The target is a ubiquitin-like protease family profile domain-containing protein from Oryza, or possibly one domain of it.

Target sequence: FSTIFSFCRRCSYQCRSLDRKIAFLDPAVVNFNNQLSKEKEIDDYLFNALVKQNGCDHILLPYLSHHHWILLVINIDDSKICVYDSLRKGTDNYQTIMNALNRAYVKYRRSKRTYGRCAIDATSFRIFENQYIYRQPALTNLCGMYVMWYMLYFVESGHLLPRNAEKLGLETSEMLPHVFTALTD

Starting minibinder: MTEKEIIFELLEDMRDALDEGNYRRFMMLLMQVEKRLRDELDIDIEDPEVQEMLKILNELYDEFLRRIN

Computed backbone of the complex, before any changes:
């Protein structure tokens, strides 16, 4: 659990160093278990994040639900969330966070009607699952490692994993040593 | 050697690397195991050898995470 938390902070520091317009939400705050116990507090956190980070191109949220990590990449201006799920477990696994983000988005749109270029009449995020990323082997505990890889790739390259990453042969074996070097330093 | 036998050998190498505190070698070996498992996405998960293989992998990975915290 704590490994992704400290990696998220490292990526945030690196984004500031590289002048990336990428913000990170705190997975220790925003996760399924905390939503069950303190839903209003998490909804408030998400709303404040949309307000504070509306100037970023992307907001990244590593999200833990039912012992499974996924990465959510939020684009406020396009009213869009890309989902990176190395197991392809389907939408049931993240419906709670999507509902919370949509509640925050409605509140954000009411408070920032004239702000930026948002999709016309959007009242919710459009959800896109990336179908072309590498999948983790079934029944492994490696989902957190894949989320860290997705985040590191995005921070270092400045763009999301391409839709054809699997087809182009972008190998986890080339990126993950860098992830674990950062974790063990 | 069969693919399964190769993976079991890599898992033993991972255990040795972990015991020695050679975390860089551990990660290199984990990458090789992950790639072989990913390339075999249609591995029969009901096969007892596959289940043992995955159990060992998960135990080694969990222990590695404990040691680096």
């Amino acid at each position: 659990f704590s490994t992704i938390f400290s990696f998220c902070r490292r990526c945030s520091y690196q984004c500031r160093s590289l002048d990336r317009k990428i913000a990170f939400l705190d997975p220790a705050v925003v996760n399924f278990n905390n939503q069950l116990s303190k839903e209003k507090e998490i909804d408030d956190y998400l709303f404040n994040a949309l307000v504070k980070q509306n100037g970023c191109d992307h907001i990244l949220l590593p999200y833990l639900s039912h012992h499974h990590w996924i990465l959510l990449v939020i684009n406020i201006d396009d009213s869009k969330i890309c989902v990176y799920d190395s197991l392809r477990k389907g939408t049931d696994n993240y419906q709670t966070i999507m509902n919370a983000l949509n509640r925050a988005y409605v509140k954000y749109r009411r408070s920032k009607r004239t702000y930026g270029r948002c999709a016309i009449d959007a009242t919710s995020f459009r959800i896109f699952e990336n179908q072309y990323i590498y999948r983790q082997p079934a029944l492994t505990n490696l989902c957190g490692m894949y989320v860290m890889w997705y985040m590191l790739y995005f921070v270092e390259s400045g763009h999301l994993l391409p839709r054809n990453a699997e087809k182009l042969g972008l190998e986890t074996s080339e990126m993950l040593p860098h992830v674990f070097t950062a974790l063990t330093d | 050697m069969t693919e399964k036998e190769i993976i079991f050998e890599l898992l033993e190498d991972m255990r040795d690397a972990l015991d020695e505190g050679n975390y860089r070698r551990f990660m290199m070996l984990l990458m090789q195991v992950e790639k072989r498992l990913r390339d075999e996405l249609d591995i029969d998960i009901e096969d007892p050898e596959v289940q043992e293989m995955l159990k060992i992998l998960n135990e080694l990975y969990d222990e590695f995470l404990r040691r680096i915290n």

The structures are computed, so every effect on binding is a prediction rather than a measurement.

The first mutant carries N58→Q and D62→E in binder helix 3. Neither original residue has assignable contacts, because the starting design has no reliable placement on the target. The mutant ranks worse. Lengthening both polar side chains by a methylene leaves the placement unresolved, and the start remains the parent sequence, the best design so far.

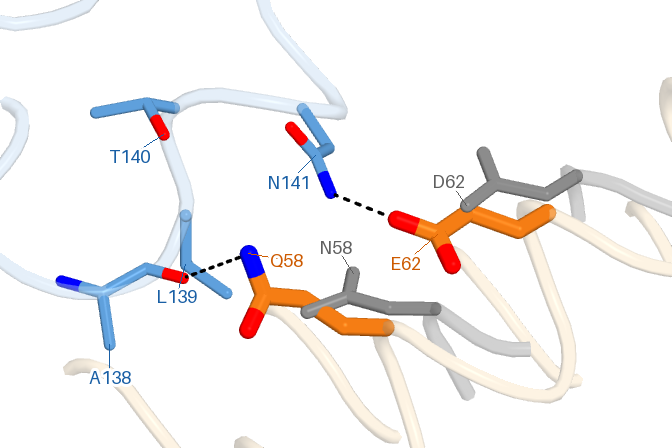
N58→Q and D62→E beside target A138, L139, T140 and N141, with old side chains gray, new ones orange and target residues blue. Here and below, any dashes link polar atoms that lie close in one sampled model; some don't hold up in repeat predictions, and the text doesn't count them.

Next come M27→L and R38→W in helix 2 and Y61→L in helix 3, again at positions without known partners. This mutant is inferior by the score. It too fails to settle on the target, so contacts cannot explain the drop.

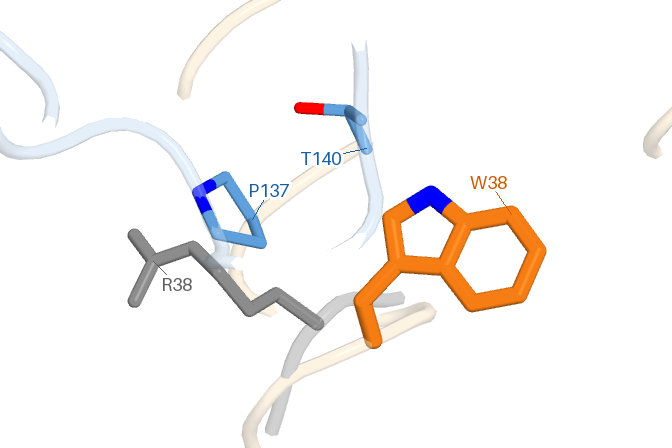
R38→W near target P137 and T140, with the old binder superposed on the new pose.

M27→I, L54→F and N58→Q give the same unplaced parent a β-branched side chain, an aromatic ring and a longer amide. The combination ranks worse. Its docking stays uncertain, and although Q58 now appears in two poorer mutants, neither isolates it.

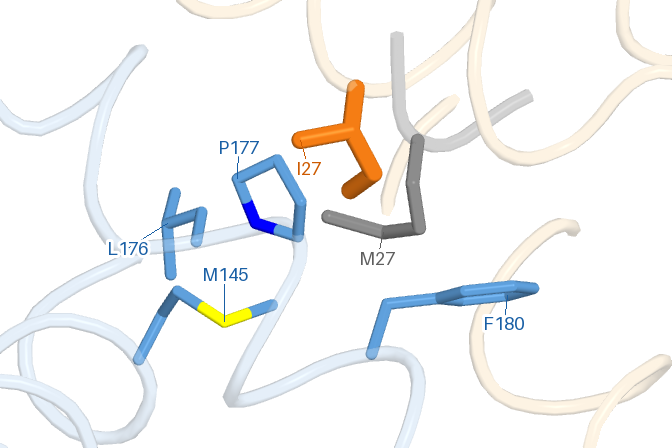
M27→I with target M145, L176, P177 and F180.

M31→F and E34→D enlarge a hydrophobic residue and shorten an acidic one in helix 2, neither with defined contacts. The ranking is essentially unchanged. No dependable binding mode emerges, and the parent sequence stays.

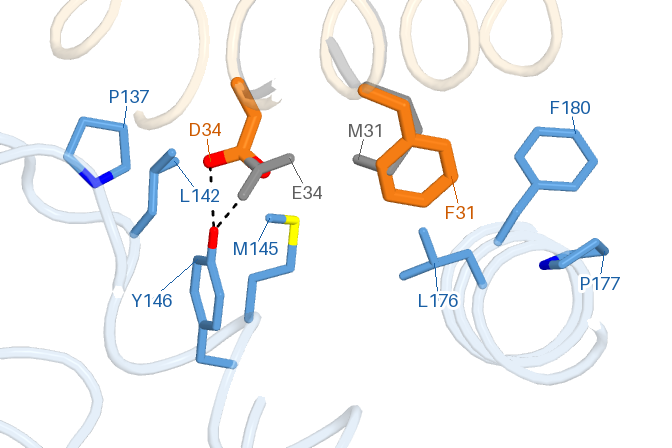
E34→D and M31→F among target residues including P137, L142, M145 and L176.

E34→A removes that acid altogether, alongside L65→M in helix 3, another position without an established partner. This mutant ranks better and becomes the parent sequence. The binder now has a defined position, with A34 against target P137 and M65 grazing target T3. A methyl group probably suits the nonpolar proline ring better than a carboxylate, which is costly to bury, though M65 may contribute too.

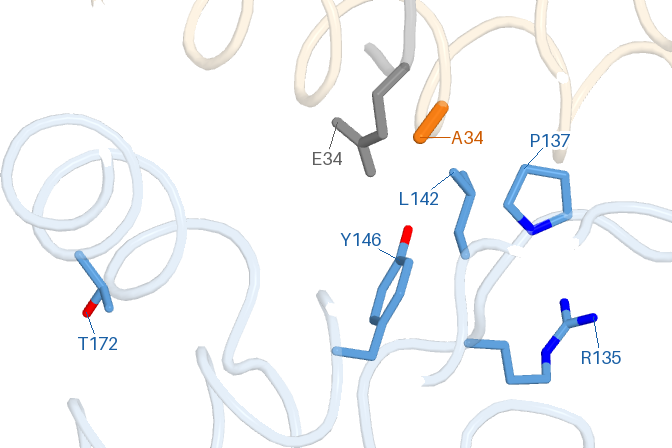
E34→A with target R135, P137, L142, Y146 and T172.

The new parent receives M31→S, N58→Y and I68→H. Binder M31 rests on target M145 and I68 on target F180, while N58 hydrogen-bonds to the backbone of target L139 and N141. By the score, the mutant is far inferior. It can no longer be placed reliably. Tyrosine probably cannot reproduce the small amide's backbone bonds, and two hydrophobic contact residues turn polar at the same time.

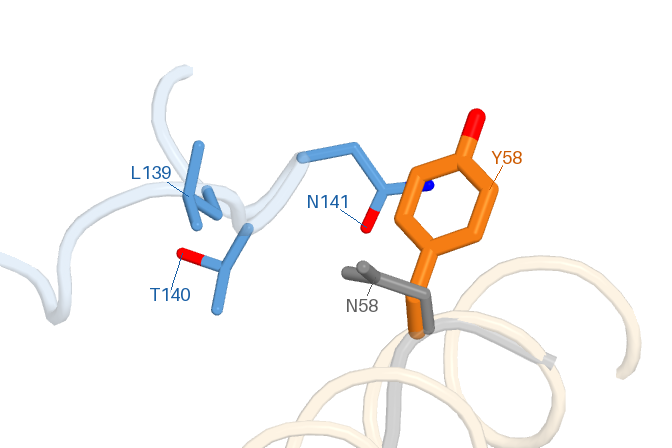
N58→Y beside target L139, T140 and N141, with the mutant superposed on the earlier design's pose.

L37→I, R38→M and I68→L follow. L37 brushes target P137 and I68 meets target F180. R38 lies along target R135 and P137, hydrogen-bonds to the R135 backbone despite the nearby like charge, and forms a salt bridge with target E166. The result ranks worse. Its placement is uncertain, plausibly because methionine keeps arginine's aliphatic reach but supplies neither polar interaction.

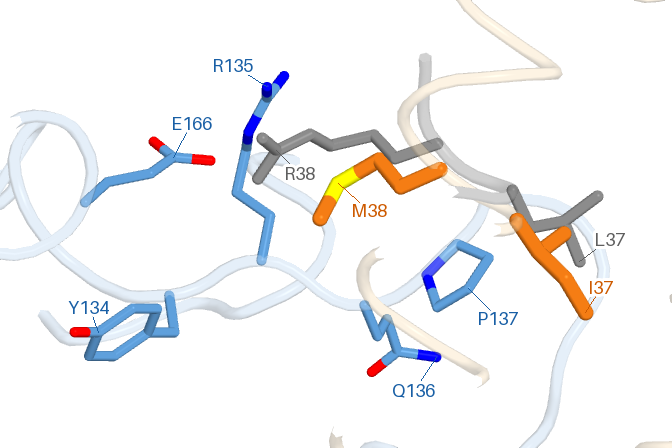
R38→M and L37→I with target Y134 through P137 and E166.

Another mutant combines L30→A, L37→M and N69→G. L30 sits against target L142 and M145, whereas L37 only skims target P137 and N69 target S2 and T3. The parent sequence is superior by the score. The mutant has no clear docking, and trimming L30, the best packed of the three, is a likely cause.

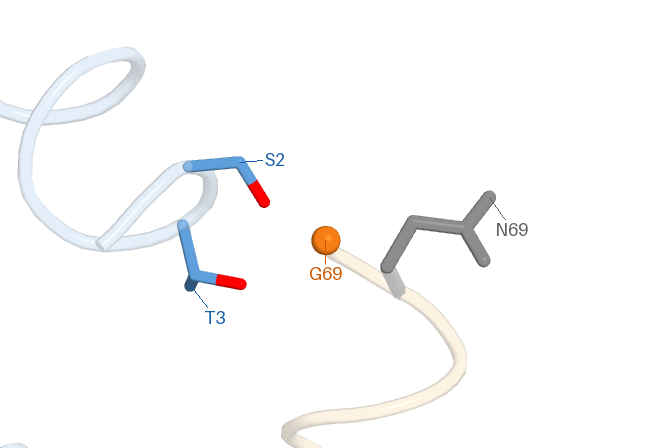
N69→G near target S2 and T3.

M27→W, M31→Q and R38→W all alter helix 2. M27 nestles among target M145, L176, P177 and F180, M31 shares target M145, and R38 holds target R135 and E166. Together they rank worse. With no trustworthy pose to inspect, one can only suspect the bulk of two indoles or the loss of arginine's polar bonds.

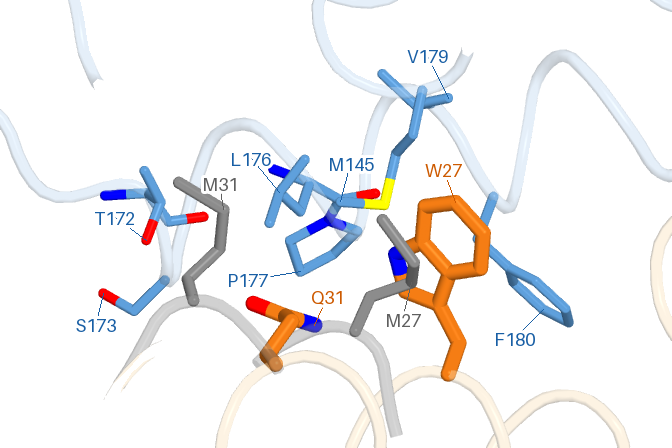
M27→W and M31→Q with target residues including M145, L176, P177 and F180.

M27→F and M31→G revisit the same contacts around target M145, while L54→A shortens a residue lying on target L139. This mutant ranks far better, and all three substitutions enter the parent sequence. F27 contacts target M145, L176 and F180, G31 lightly meets target T172, S173 and L176, and A54 skims target A138 through T140.

Elsewhere, binder R24 gains a hydrogen bond to target T181, R38 adds target Q136, and L30 trades target M145 for L176. Removing the side chain at 31 may let helix 2 settle closer while the phenyl ring fills the hydrophobic patch, but the credit belongs to the set.

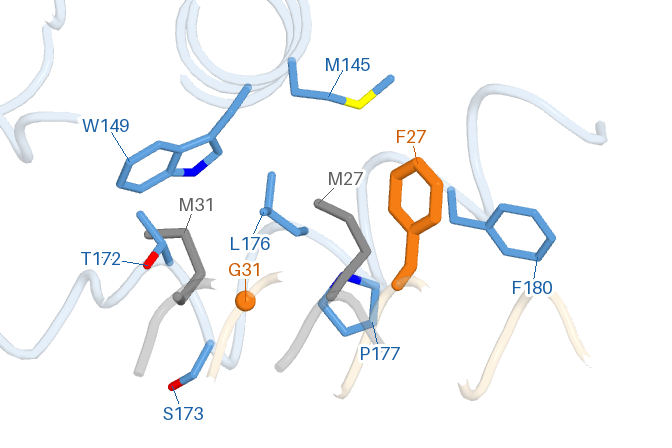
M27→F and M31→G with target residues including M145, T172, S173, L176 and F180.

L30→M and A34→V then change the leucine touching target L142 and L176 and the alanine on target P137. The pair is inferior by the score. M30 contacts target M145 instead, and V34 stays on the proline. Binder R38 gains a salt bridge to target E171 but loses target Q136, while Y61 leaves target N141 and M65 leaves target M145. The new shapes seem to shift the helices at a cost the extra ion pair does not repay.

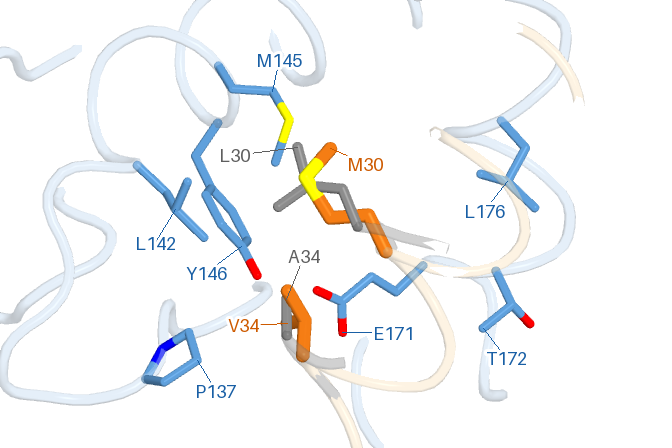
A34→V and L30→M with target residues including P137, L142, M145 and L176.

Q32→K, R38→W and N58→D each alter a charge. Q32 only grazes target S173, R38 spans target Y134 through P137 and pairs with target E166, and N58 bonds to the backbone of target L139 and N141. The mutant ranks far worse. Its binding mode is unresolved. Tryptophan cannot form the salt bridge and aspartate lacks asparagine's hydrogen-bond donor, so either could be responsible.

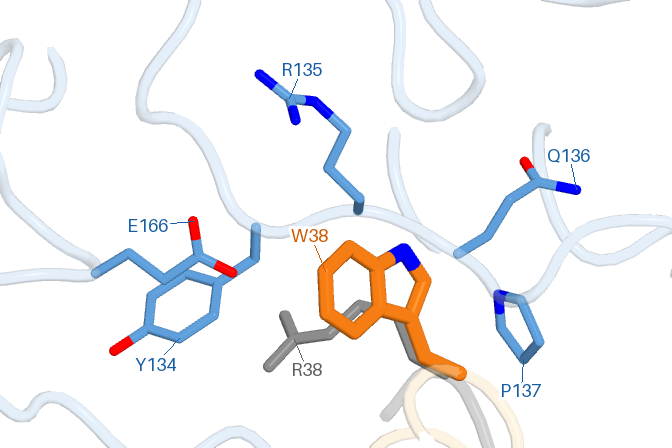
R38→W beside target Y134 through P137 and E166.

K35→N, F64→L and N69→Q replace residues that respectively lean on target E171, touch target F180 and hydrogen-bond to target S2. The mutant is superior by the score and takes over as the parent sequence. N35 hydrogen-bonds to target T172, L64 has no persistent contact, and Q69 merely brushes target S2 and T3. Binder R24 and F27 both reach target P177, with R24 bonding to its backbone, although M65 loses target M145. The short amide suits a threonine partner, and better seating of helix 2 may outweigh the losses near the binder's C-terminus.

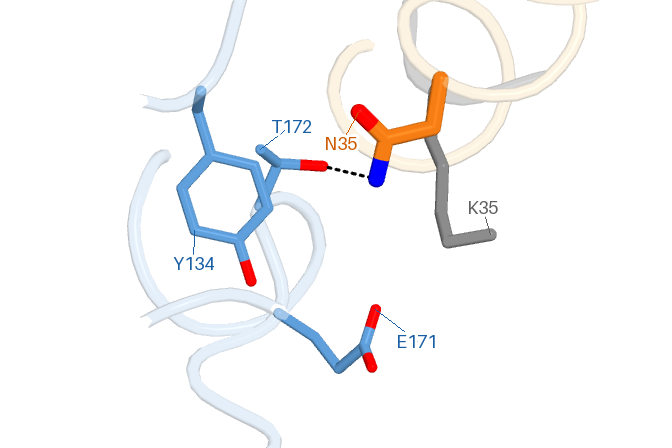
K35→N with target Y134, E171 and T172.

L37→F, R38→Q and Y61→H are made on this parent, where L37 rests on target P137, R38 bonds to target R135 and E166, and Y61 covers target L142 and M145. They rank far worse. F37 and H61 keep their partners, but Q38 only lies against target R135, without the hydrogen bond or salt bridge. Binder M28 also loses target S173, and L41 loses target P137 and A138. The shorter, neutral glutamine is the likeliest cause, though the two new rings may fit poorly as well.

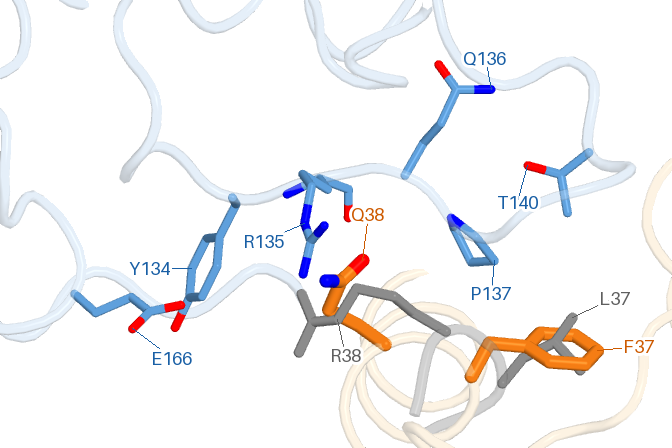
R38→Q and L37→F with target Y134 through P137, T140 and E166.

R24→I, R38→F and L57→H replace two arginines and a leucine. R24 hydrogen-bonds to target T181 and the P177 backbone, R38 links target R135 and E166, and L57 skims target T140 and L142. This set is far inferior by the score. I24 retains only target F180 and F38 only target P137, while H57 makes fuller contact with its two neighbors. Binder M28 leaves target S173, and D42 loses its salt bridge to target R135. Hydrophobic contact apparently cannot replace the polar bonds at both ends of helix 2.

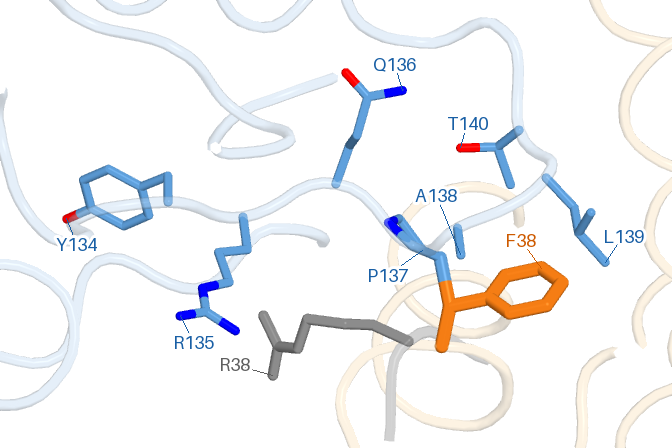
R38→F alongside target Y134 through T140.

L30→F and D42→S enlarge the residue on target L142 and L176 and remove the acid paired with target R135. The mutant ranks far worse. F30 keeps both partners, but S42 makes no lasting contact, and binder R24 loses target P177, including the backbone bond, and F180. The missing salt bridge may explain this, or the larger ring may lever the helix away.

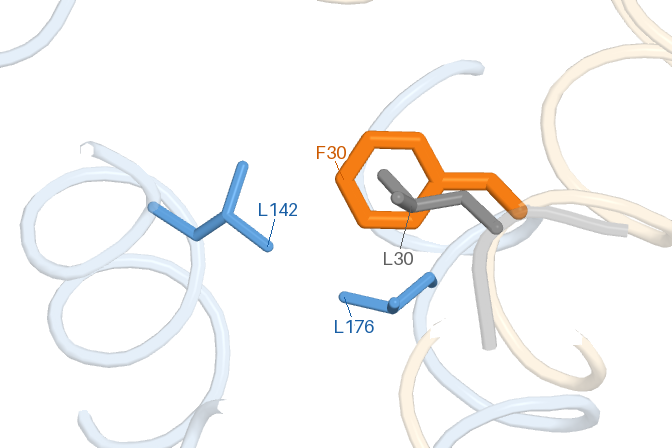
L30→F with target L142 and L176.

The best design overall thus carries M27→F, M31→G, E34→A, K35→N, L54→A, F64→L, L65→M and N69→Q. It ranks far better than the start, and its interface is predicted with confidence.

Final sequence: MTEKEIIFELLEDMRDALDEGNYRRFFMLLGQVANRLRDELDIDIEDPEVQEMAKILNELYDELMRRIQ

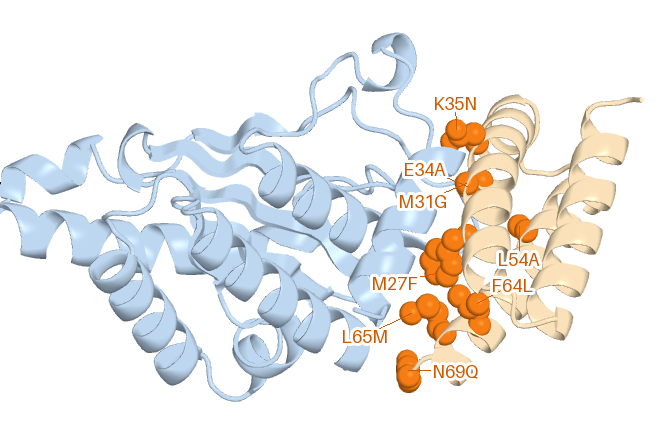
The whole final complex, with the target pale blue, the binder pale orange and side chains that differ from the start as orange spheres.

The predictions favor a binder whose helix 2 presents a hydrophobic center with polar anchors at each end. F27 occupies the target patch of M145, L176, P177 and F180, supported by L30 on target L142 and L176 and, from helix 3, Y61 on target L142 and M145. Small residues appear to suit the closest approach, with A34 on target P137 and G31 making a backbone hydrogen bond to target T172.

The favored polar residues are R24 for target P177 and T181, N35 for target T172, R38 for target E166 and the R135 backbone, D42 for the charge of target R135, and N58 for the backbone of target L139 and N141. The models argue against replacing binder R38, N58, L30 or Y61, since every mutant doing so ranks worse, and more tentatively against an acidic or larger residue at 34 or losing the charges at 24 and 42. All substitutions come in groups, so each single-position preference remains an inference.